Residue replacements in a minibinder against an iron-sulfur cluster repair di-iron protein

The target is the iron-sulfur cluster repair di-iron protein from Acidimicrobiales.

Target sequence: MTTTHVDPRATLGELVKERSTRARVLEHHGIDYCCHGHRPLDEAAAEAGIDLDLLVAELAGSDAGTGADDVERTPVELVDHIVETHHAYLHEELPLLQELAHKVESVHGVRHPELVSVAALVRAVVEDLVPHLAEEETVVFPAIRRHVDAGEDVPGELVERLRDDHEATGALLGELRSVTDGYQVPGDACASYTSLYERLAALEADTFRHIHLENNVLFPALSG

Starting binder: QRRDRSDRLMARILARLFADFEPRLAEVRAARRRARRAHDDDDDDDDDDDDDDRDRRAYQLAGLAQMLPVILRLLKPHLERLERRRRRR

Here is the predicted structure of the unmutated complex.
Amino acid sequence: MTTTHVDPRATLGELVKERSTRARVLEHHGIDYCCHGHRPLDEAAAEAGIDLDLLVAELAGSDAGTGADDVERTPVELVDHIVETHHAYLHEELPLLQELAHKVESVHGVRHPELVSVAALVRAVVEDLVPHLAEEETVVFPAIRRHVDAGEDVPGELVERLRDDHEATGALLGELRSVTDGYQVPGDACASYTSLYERLAALEADTFRHIHLENNVLFPALSG
Amino acid sequence: QRRDRSDRLMARILARLFADFEPRLAEVRAARRRARRAHDDDDDDDDDDDDDDRDRRAYQLAGLAQMLPVILRLLKPHLERLERRRRRR
């Protein structure tokens, strides 16, 4: 099995579309492949101050992993996949995380006042994502199915509004990573505190891959 | 337009973050009222109540202060856009 070549002039979205295991490398370096996926790798590395040859080597090394998102799907199959995996995960996890963040703040906030920001950002993410999922499930994804089935247009303004939603979610998640210092659990953390940060890191990773599938795979496929 | 999009995004993010300010300020005021009542009326005083209210007020104010850098980082690109527009005039 040969290793896939990593072209430093390829866009971030193309690189992750080709091999989904590359997402973890880009996430580690804080490189936004989901909302700003049309930036070339070499430009993103330069802006982040990262050695391009090192980053290319790390990406090439990650190609040996298994990527669930590497399966090629029609737009309808991709919509089904997004709803059944990412949306199902978010519907279950978001209310639990909001409750957990509130509890951890109430117990530990005196010693760790940054938990005020954590709880506020989690609430903002939930309040941002819940209506976003609803709009996708009740309006936009049905419009995509009618487009495939009957050739009906998907209005460009609906897609652009979803991209705006994704940008807002990305900004909030970026701040959440910042105030948690990359989800670093303090030395005096109890199990709930540790669980909160672990599950927030998982939320960020799942959400970035979710947005990537919509922004860089699904929506471009609608333009033909 | 791209300008309207950026302004709406910023307003949306700020509104969600500022939704926590009023409840926390209300808790600061409530803790202050409880401390005044305990001082005026208590003959079997539990010292933990006064310390707890002072600690709760300090914690809430420190937490609100922790949110300021978050808000400023989110605002920074928007403010830089506005500053560039002002200079072109």

All structures and binding effects here come from computation, not from measurement.

1. R12Y+L74Y ranks far worse than the starting design, our initial baseline. Binder Arg12, in helix 1, forms salt bridges with target Asp128 and Asp165, while Leu74, in helix 2, rests against target Ala171 and Glu175. The variant has no reliable docked structure, so its contacts cannot be read. Lost charge pairing at 12 and crowding at 74 are both plausible causes.

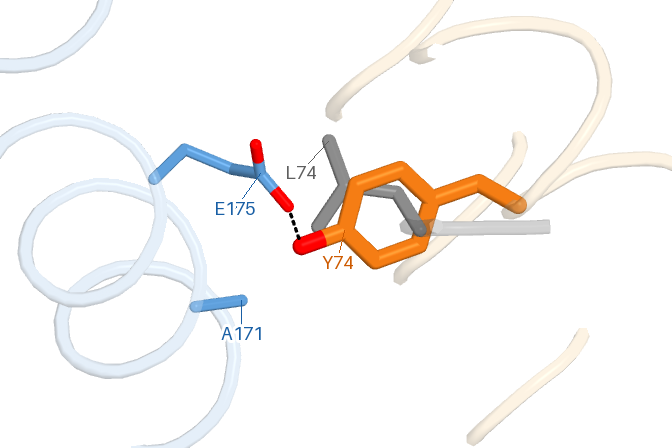
L74Y beside target Ala171 and Glu175, with the old side chain in gray, the new one in orange and target residues in blue. Dashes in these pictures mark polar contacts in a single prediction; the text counts only contacts that most of the models share.

2. With I13V+R24Y, the modelled interface deteriorates. In helix 1, the smaller Val13 touches target Leu172 where Ile13 touched Ala168. Tyr24 keeps Arg24's packing on target Val116 but cannot reproduce its salt bridge to Glu105, and binder Arg5 also loses its bridge to target Asp164. The missing charge pairs may explain the decline, though the valine could contribute.

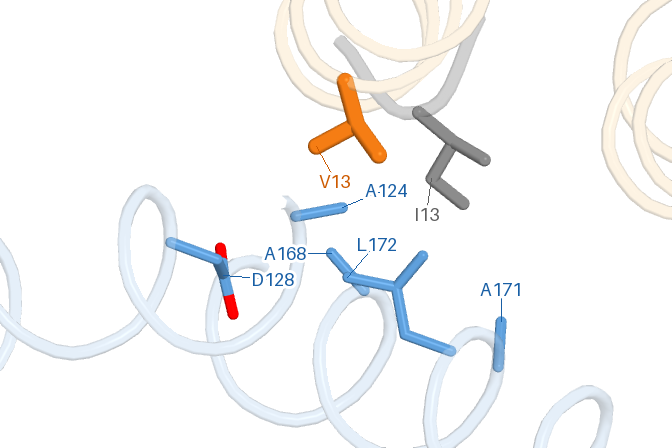
I13V among target Ala124, Asp128, Ala168, Ala171 and Leu172.

3. A19P+Q66R is computed to be strongly unfavorable, and no dependable binding mode emerges. In the baseline, Ala19 only grazes target Arg123, and Gln66 in helix 2 lies against target Pro113 and Glu114. Proline lacks the backbone NH that a helix needs, so I suspect disruption of helix 1, but the arginine's effect cannot be separated from it.

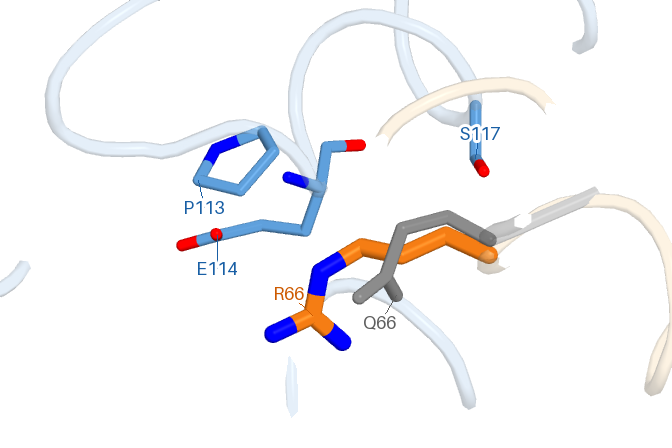
Q66R near target Pro113, Glu114 and Ser117.

4. The R16Y+D20N variant ranks worse. On helix 1, Tyr16 preserves Arg16's packing on target Ala124 and Glu127 and its hydrogen bond to the Glu127 backbone, but merely packs on Asp128 instead of pairing with its charge. Asn20 likewise turns Asp20's salt bridge with target Arg123 into a hydrogen bond. Neutral groups seem to be poor substitutes here, even though binder Arg8 gains a bridge to target Asp164.

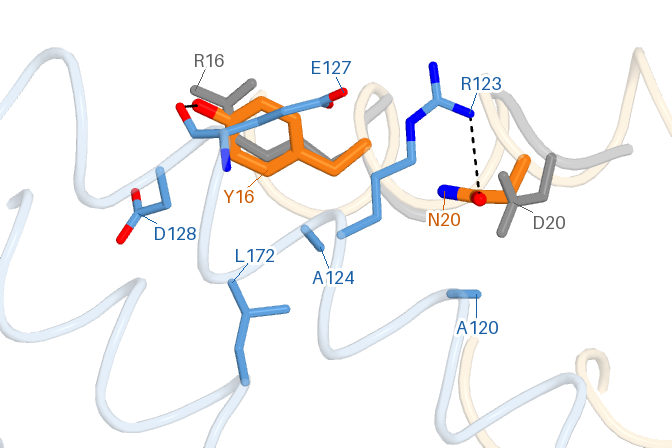
R16Y+D20N with target Ala120, Arg123, Ala124, Glu127, Asp128 and Leu172.

5. Y59W+R73P makes the modelled interface deteriorate sharply, leaving no trustworthy complex to inspect. Both positions are in helix 2. Tyr59 hydrogen-bonds to target Glu105 and lies over Gly109, Val110 and Val116, while Arg73 forms a salt bridge with target Glu175. Tryptophan is larger and lacks the hydroxyl, and proline removes a charge and may kink the helix. Either could be enough.

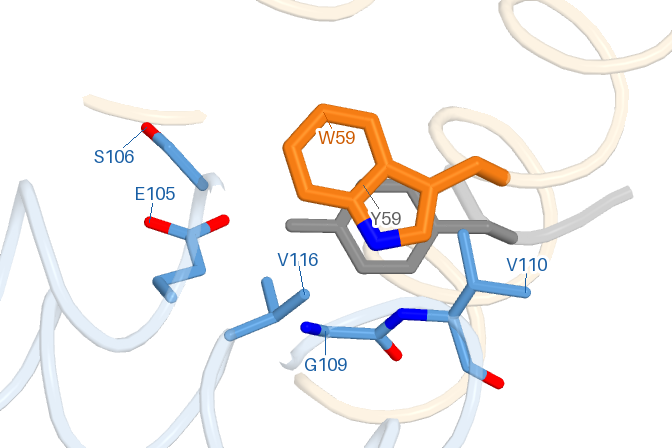
Y59W next to target Glu105, Ser106, Gly109, Val110 and Val116.

6. L9E+R24Q ranks far below the baseline, and its placement on the target is uncertain. Leu9 in helix 1 packs against target Glu167 and Ala168, close to Asp164 and Asp165, so a glutamate there would probably be repelled. Gln24 also removes the positive partner of target Glu105. Both replacements make the binder less positive where it faces acidic residues.

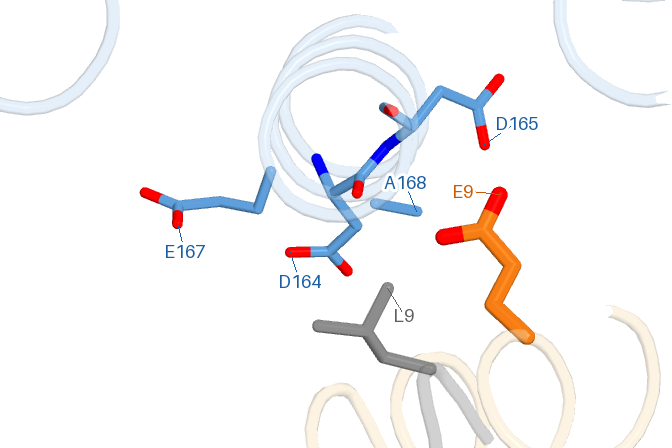
L9E near target Asp164, Asp165, Glu167 and Ala168.

7. For L9K+Q66I, the modelled interface improves. Lys9 gives up the leucine's contacts with target Glu167 and Ala168 and forms salt bridges with Asp128 and Asp165. Ile66 covers target Pro113 and Glu114 as glutamine did, but with a nonpolar side chain that may suit the proline ring. Nearby contacts rearrange too: binder Arg5 trades target Asp164 for Glu135, and Arg2 settles against target Glu160 and Asp164. Charge matching at 9 is an attractive explanation, although neither replacement is tested alone. Both enter the baseline.

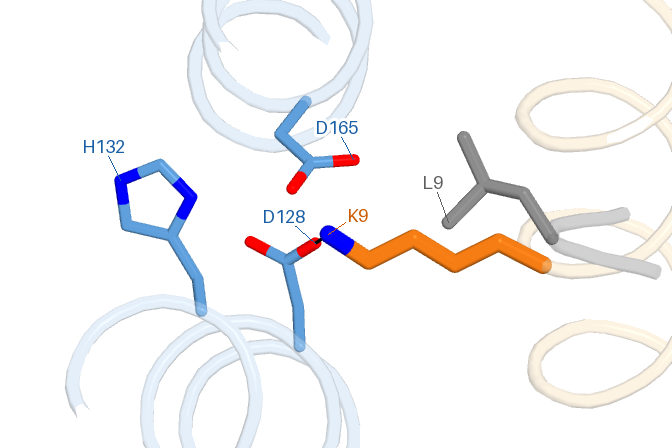
L9K with target Asp128, His132 and Asp165, shown with the old binder laid onto the new pose.

8. R2A+R3L ranks about level with the new baseline. At the start of helix 1, Arg2 bridges to target Glu160 and Asp164, and Arg3 to Asp164. Neither Ala2 nor Leu3 holds a lasting contact, while binder Arg5 gains a hydrogen bond to the backbone of target Arg161. These terminal salt bridges appear dispensable, perhaps because they are exposed to water. The baseline stays.

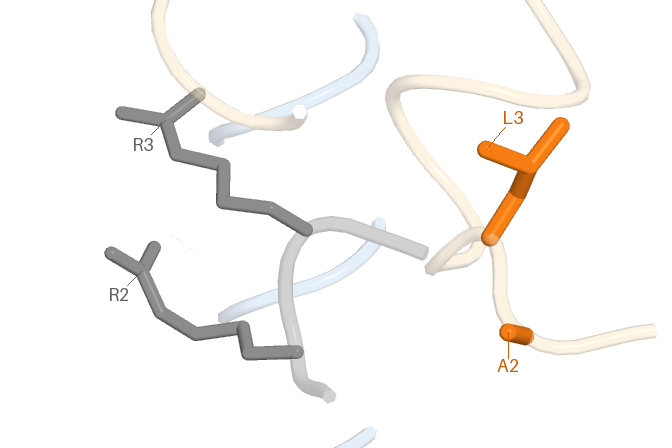
R2A+R3L, with the old binder laid onto the new pose and no target residue close enough to draw.

9. M67Q+P77A is computed to be favorable. In helix 2, Met67 only brushes target Val116, Ser117 and Ala120, whereas Gln67 packs against Ser117 and hydrogen-bonds to it. Position 77 has no stable target contact either way, but alanine should make a more regular helix than proline. Elsewhere, binder Arg81 reaches target Ala168, Ser6 hydrogen-bonds to Asp165 and Lys9 touches Pro131, while Arg2 lets go of Glu160 and Asp164. The gain could come from the glutamine, the helix geometry or both, and the pair is carried forward.

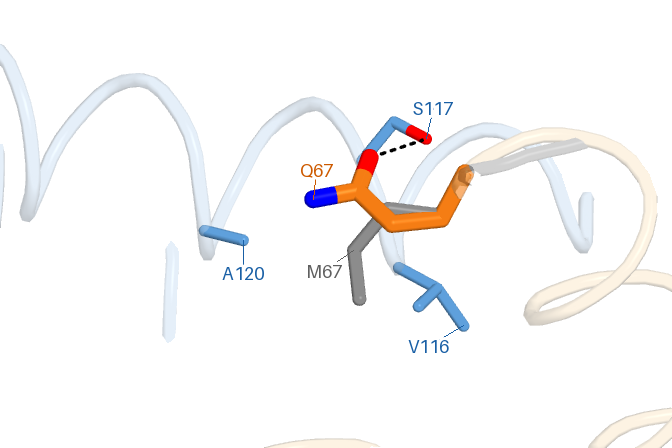
M67Q beside target Val116, Ser117 and Ala120.

10. The modelled interface deteriorates with M10F+R81M. Met10 in helix 1 is only marginally in touch with target Asp128, Ala168 and Leu172, and Phe10 packs properly on the latter two. Met81 in helix 2 contacts target Asp164 where Arg81 contacted Ala168. Removing a positive charge near acidic residues may hurt, or the rigid ring may fit poorly despite its added contact.

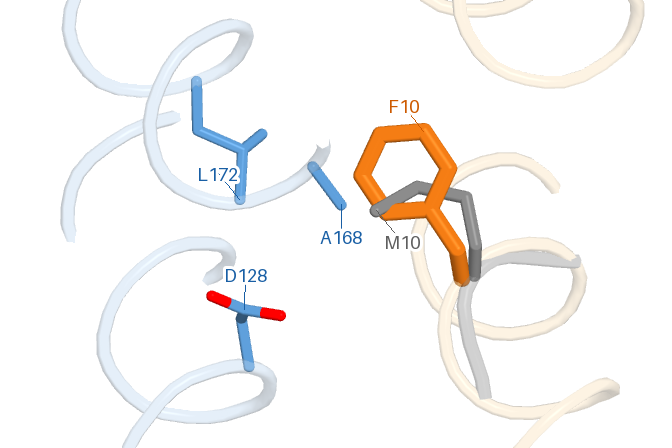
M10F with target Asp128, Ala168 and Leu172.

11. D4T+A62I is computed to be roughly neutral, so it is not kept. Asp4 in helix 1 has no persistent contact, and Thr4 just skims target Arg161. In helix 2, Ile62 packs on target Pro113 as Ala62 does, but binder Ile66 loses its own contact with that proline. The larger side chain seems to take over its neighbor's role without adding anything.

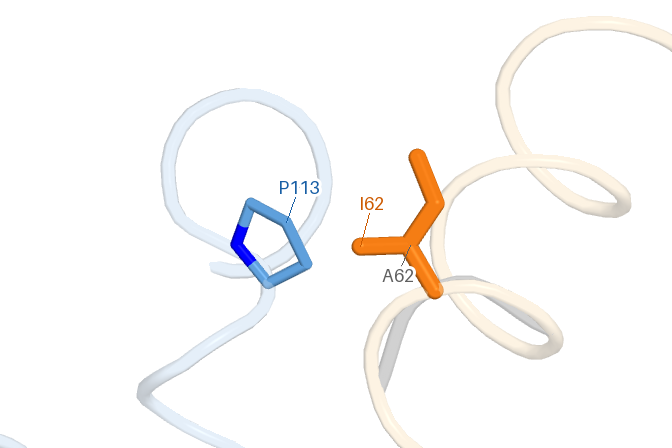
A62I next to target Pro113.

12. M10F+F21Y ranks worse than the baseline. Phe10 again packs on target Ala168 and Leu172, while position 21 in helix 1 stays clear of the target as either phenylalanine or tyrosine. The contacts do not explain the drop. M10F is shared with variant 10, which casts suspicion on the aromatic ring, although it is never tried by itself.

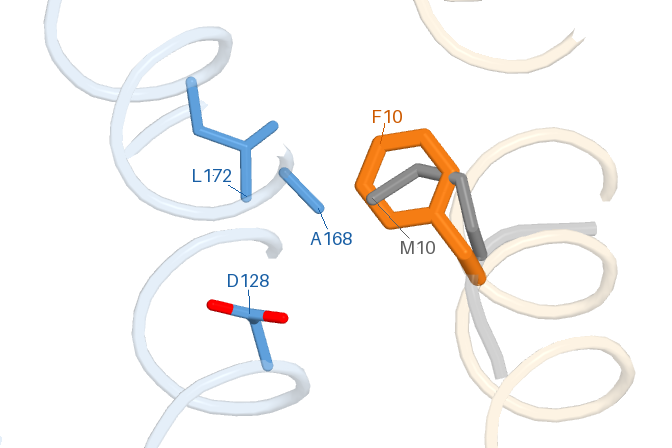
M10F alongside target Asp128, Ala168 and Leu172.

13. With K9R+A62I, the ranking is essentially unchanged, and the baseline is retained. Arg9 keeps Lys9's salt bridge to target Asp128 and its packing on Pro131, adding a bridge to Asp165 but losing a hydrogen bond to the Asp128 backbone. Ile62 again takes over target Pro113 from Ile66. Together with variants 6 and 7, this suggests that positive charge at 9 matters more than which residue supplies it.

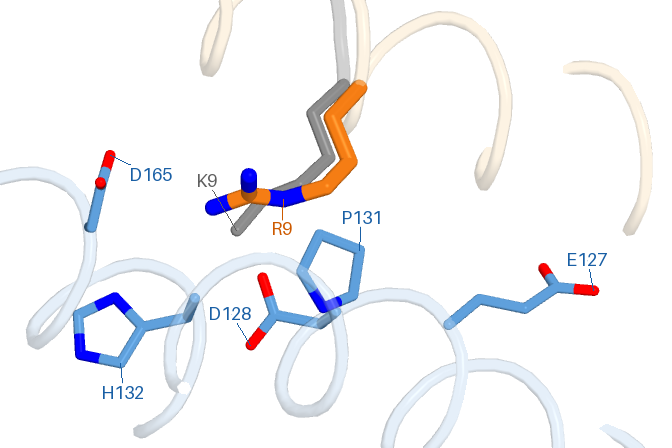
K9R among target Glu127, Asp128, Pro131, His132 and Asp165.

14. R5F+R73F is computed to be very unfavorable, with no convincing bound arrangement. By now Arg5 in helix 1 has no regular partner on the target, whereas Arg73 still packs on and charge-pairs with target Glu175. Losing that pair is the more obvious suspect, and it fits variant 5. However, both replacements put a hydrophobic ring in place of a positive charge near an acidic surface.

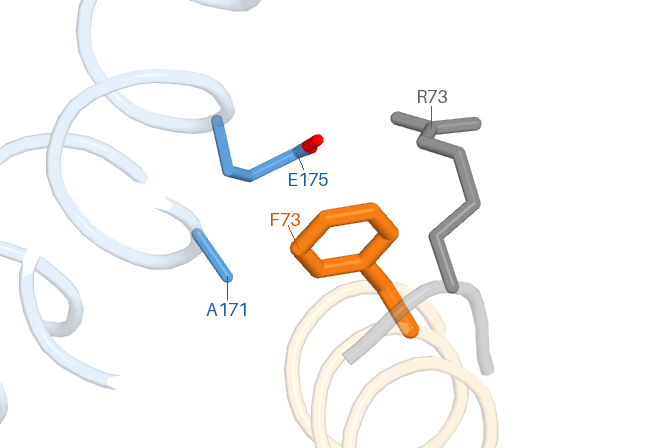
R73F near target Ala171 and Glu175.

15. R2K+R88K leaves the modelled interface about as good as before and is not adopted. Lys2, like Arg2, has only a glancing contact with target Arg161. At the far end of helix 2, Lys88 loses Arg88's salt bridge to target Asp164 and just brushes Glu160. Both replacements keep their charge, and this particular bridge seems to count for little.

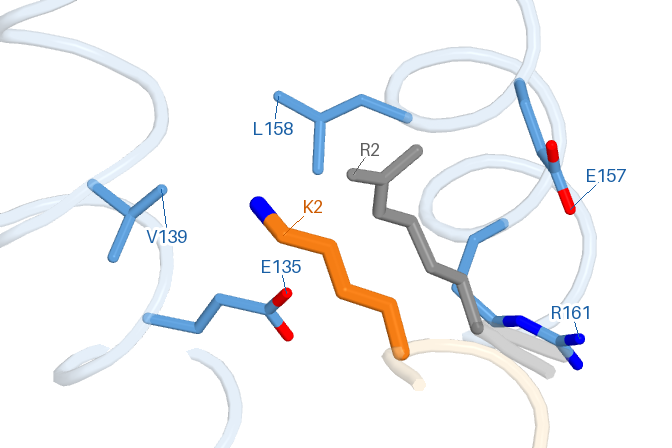
R2K with target Glu135, Val139, Glu157, Leu158 and Arg161.

The best design is variant 9, which carries L9K+Q66I+M67Q+P77A. It ranks far better than the start, and its interface is predicted with confidence.

Final binder: QRRDRSDRKMARILARLFADFEPRLAEVRAARRRARRAHDDDDDDDDDDDDDDRDRRAYQLAGLAIQLPVILRLLKAHLERLERRRRRR

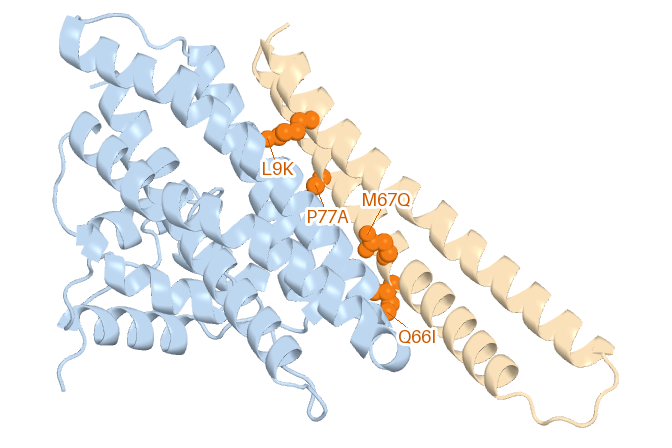
The whole final complex, with the target in pale blue, the binder in pale orange and side chains that differ from the start as orange spheres.

The predictions favor two intact helices whose charges complement this mostly acidic, helical site. On the binder, that means lysine or arginine at 9 for target Asp128, Arg16 for Glu127, Arg24 for Glu105 and Arg73 for Glu175, with an acidic Asp20 opposite target Arg123. Binder Arg84 and Arg85 also pair with target Glu167 and Asp164, though neither is varied.

Between the charges, the favored design uses aliphatic side chains: Ile13 and Leu17 at target Ala124, Ala62 and Ile66 at Pro113, and Val70 and Leu74 at Leu121 and Leu172, respectively. Binder Tyr59 combines packing over target Gly109 and Val110 with a hydrogen bond to Glu105, and Gln67 gives target Ser117 a polar partner.

The predictions argue against proline within the helices, an acid at binder position 9, neutralizing the central charge pairs, and probably an aromatic ring at 10. Extra bulk at 62 and the changes tried at the chain ends bring no computed gain. Since every variant changes two residues at once, these position-by-position preferences remain inferences.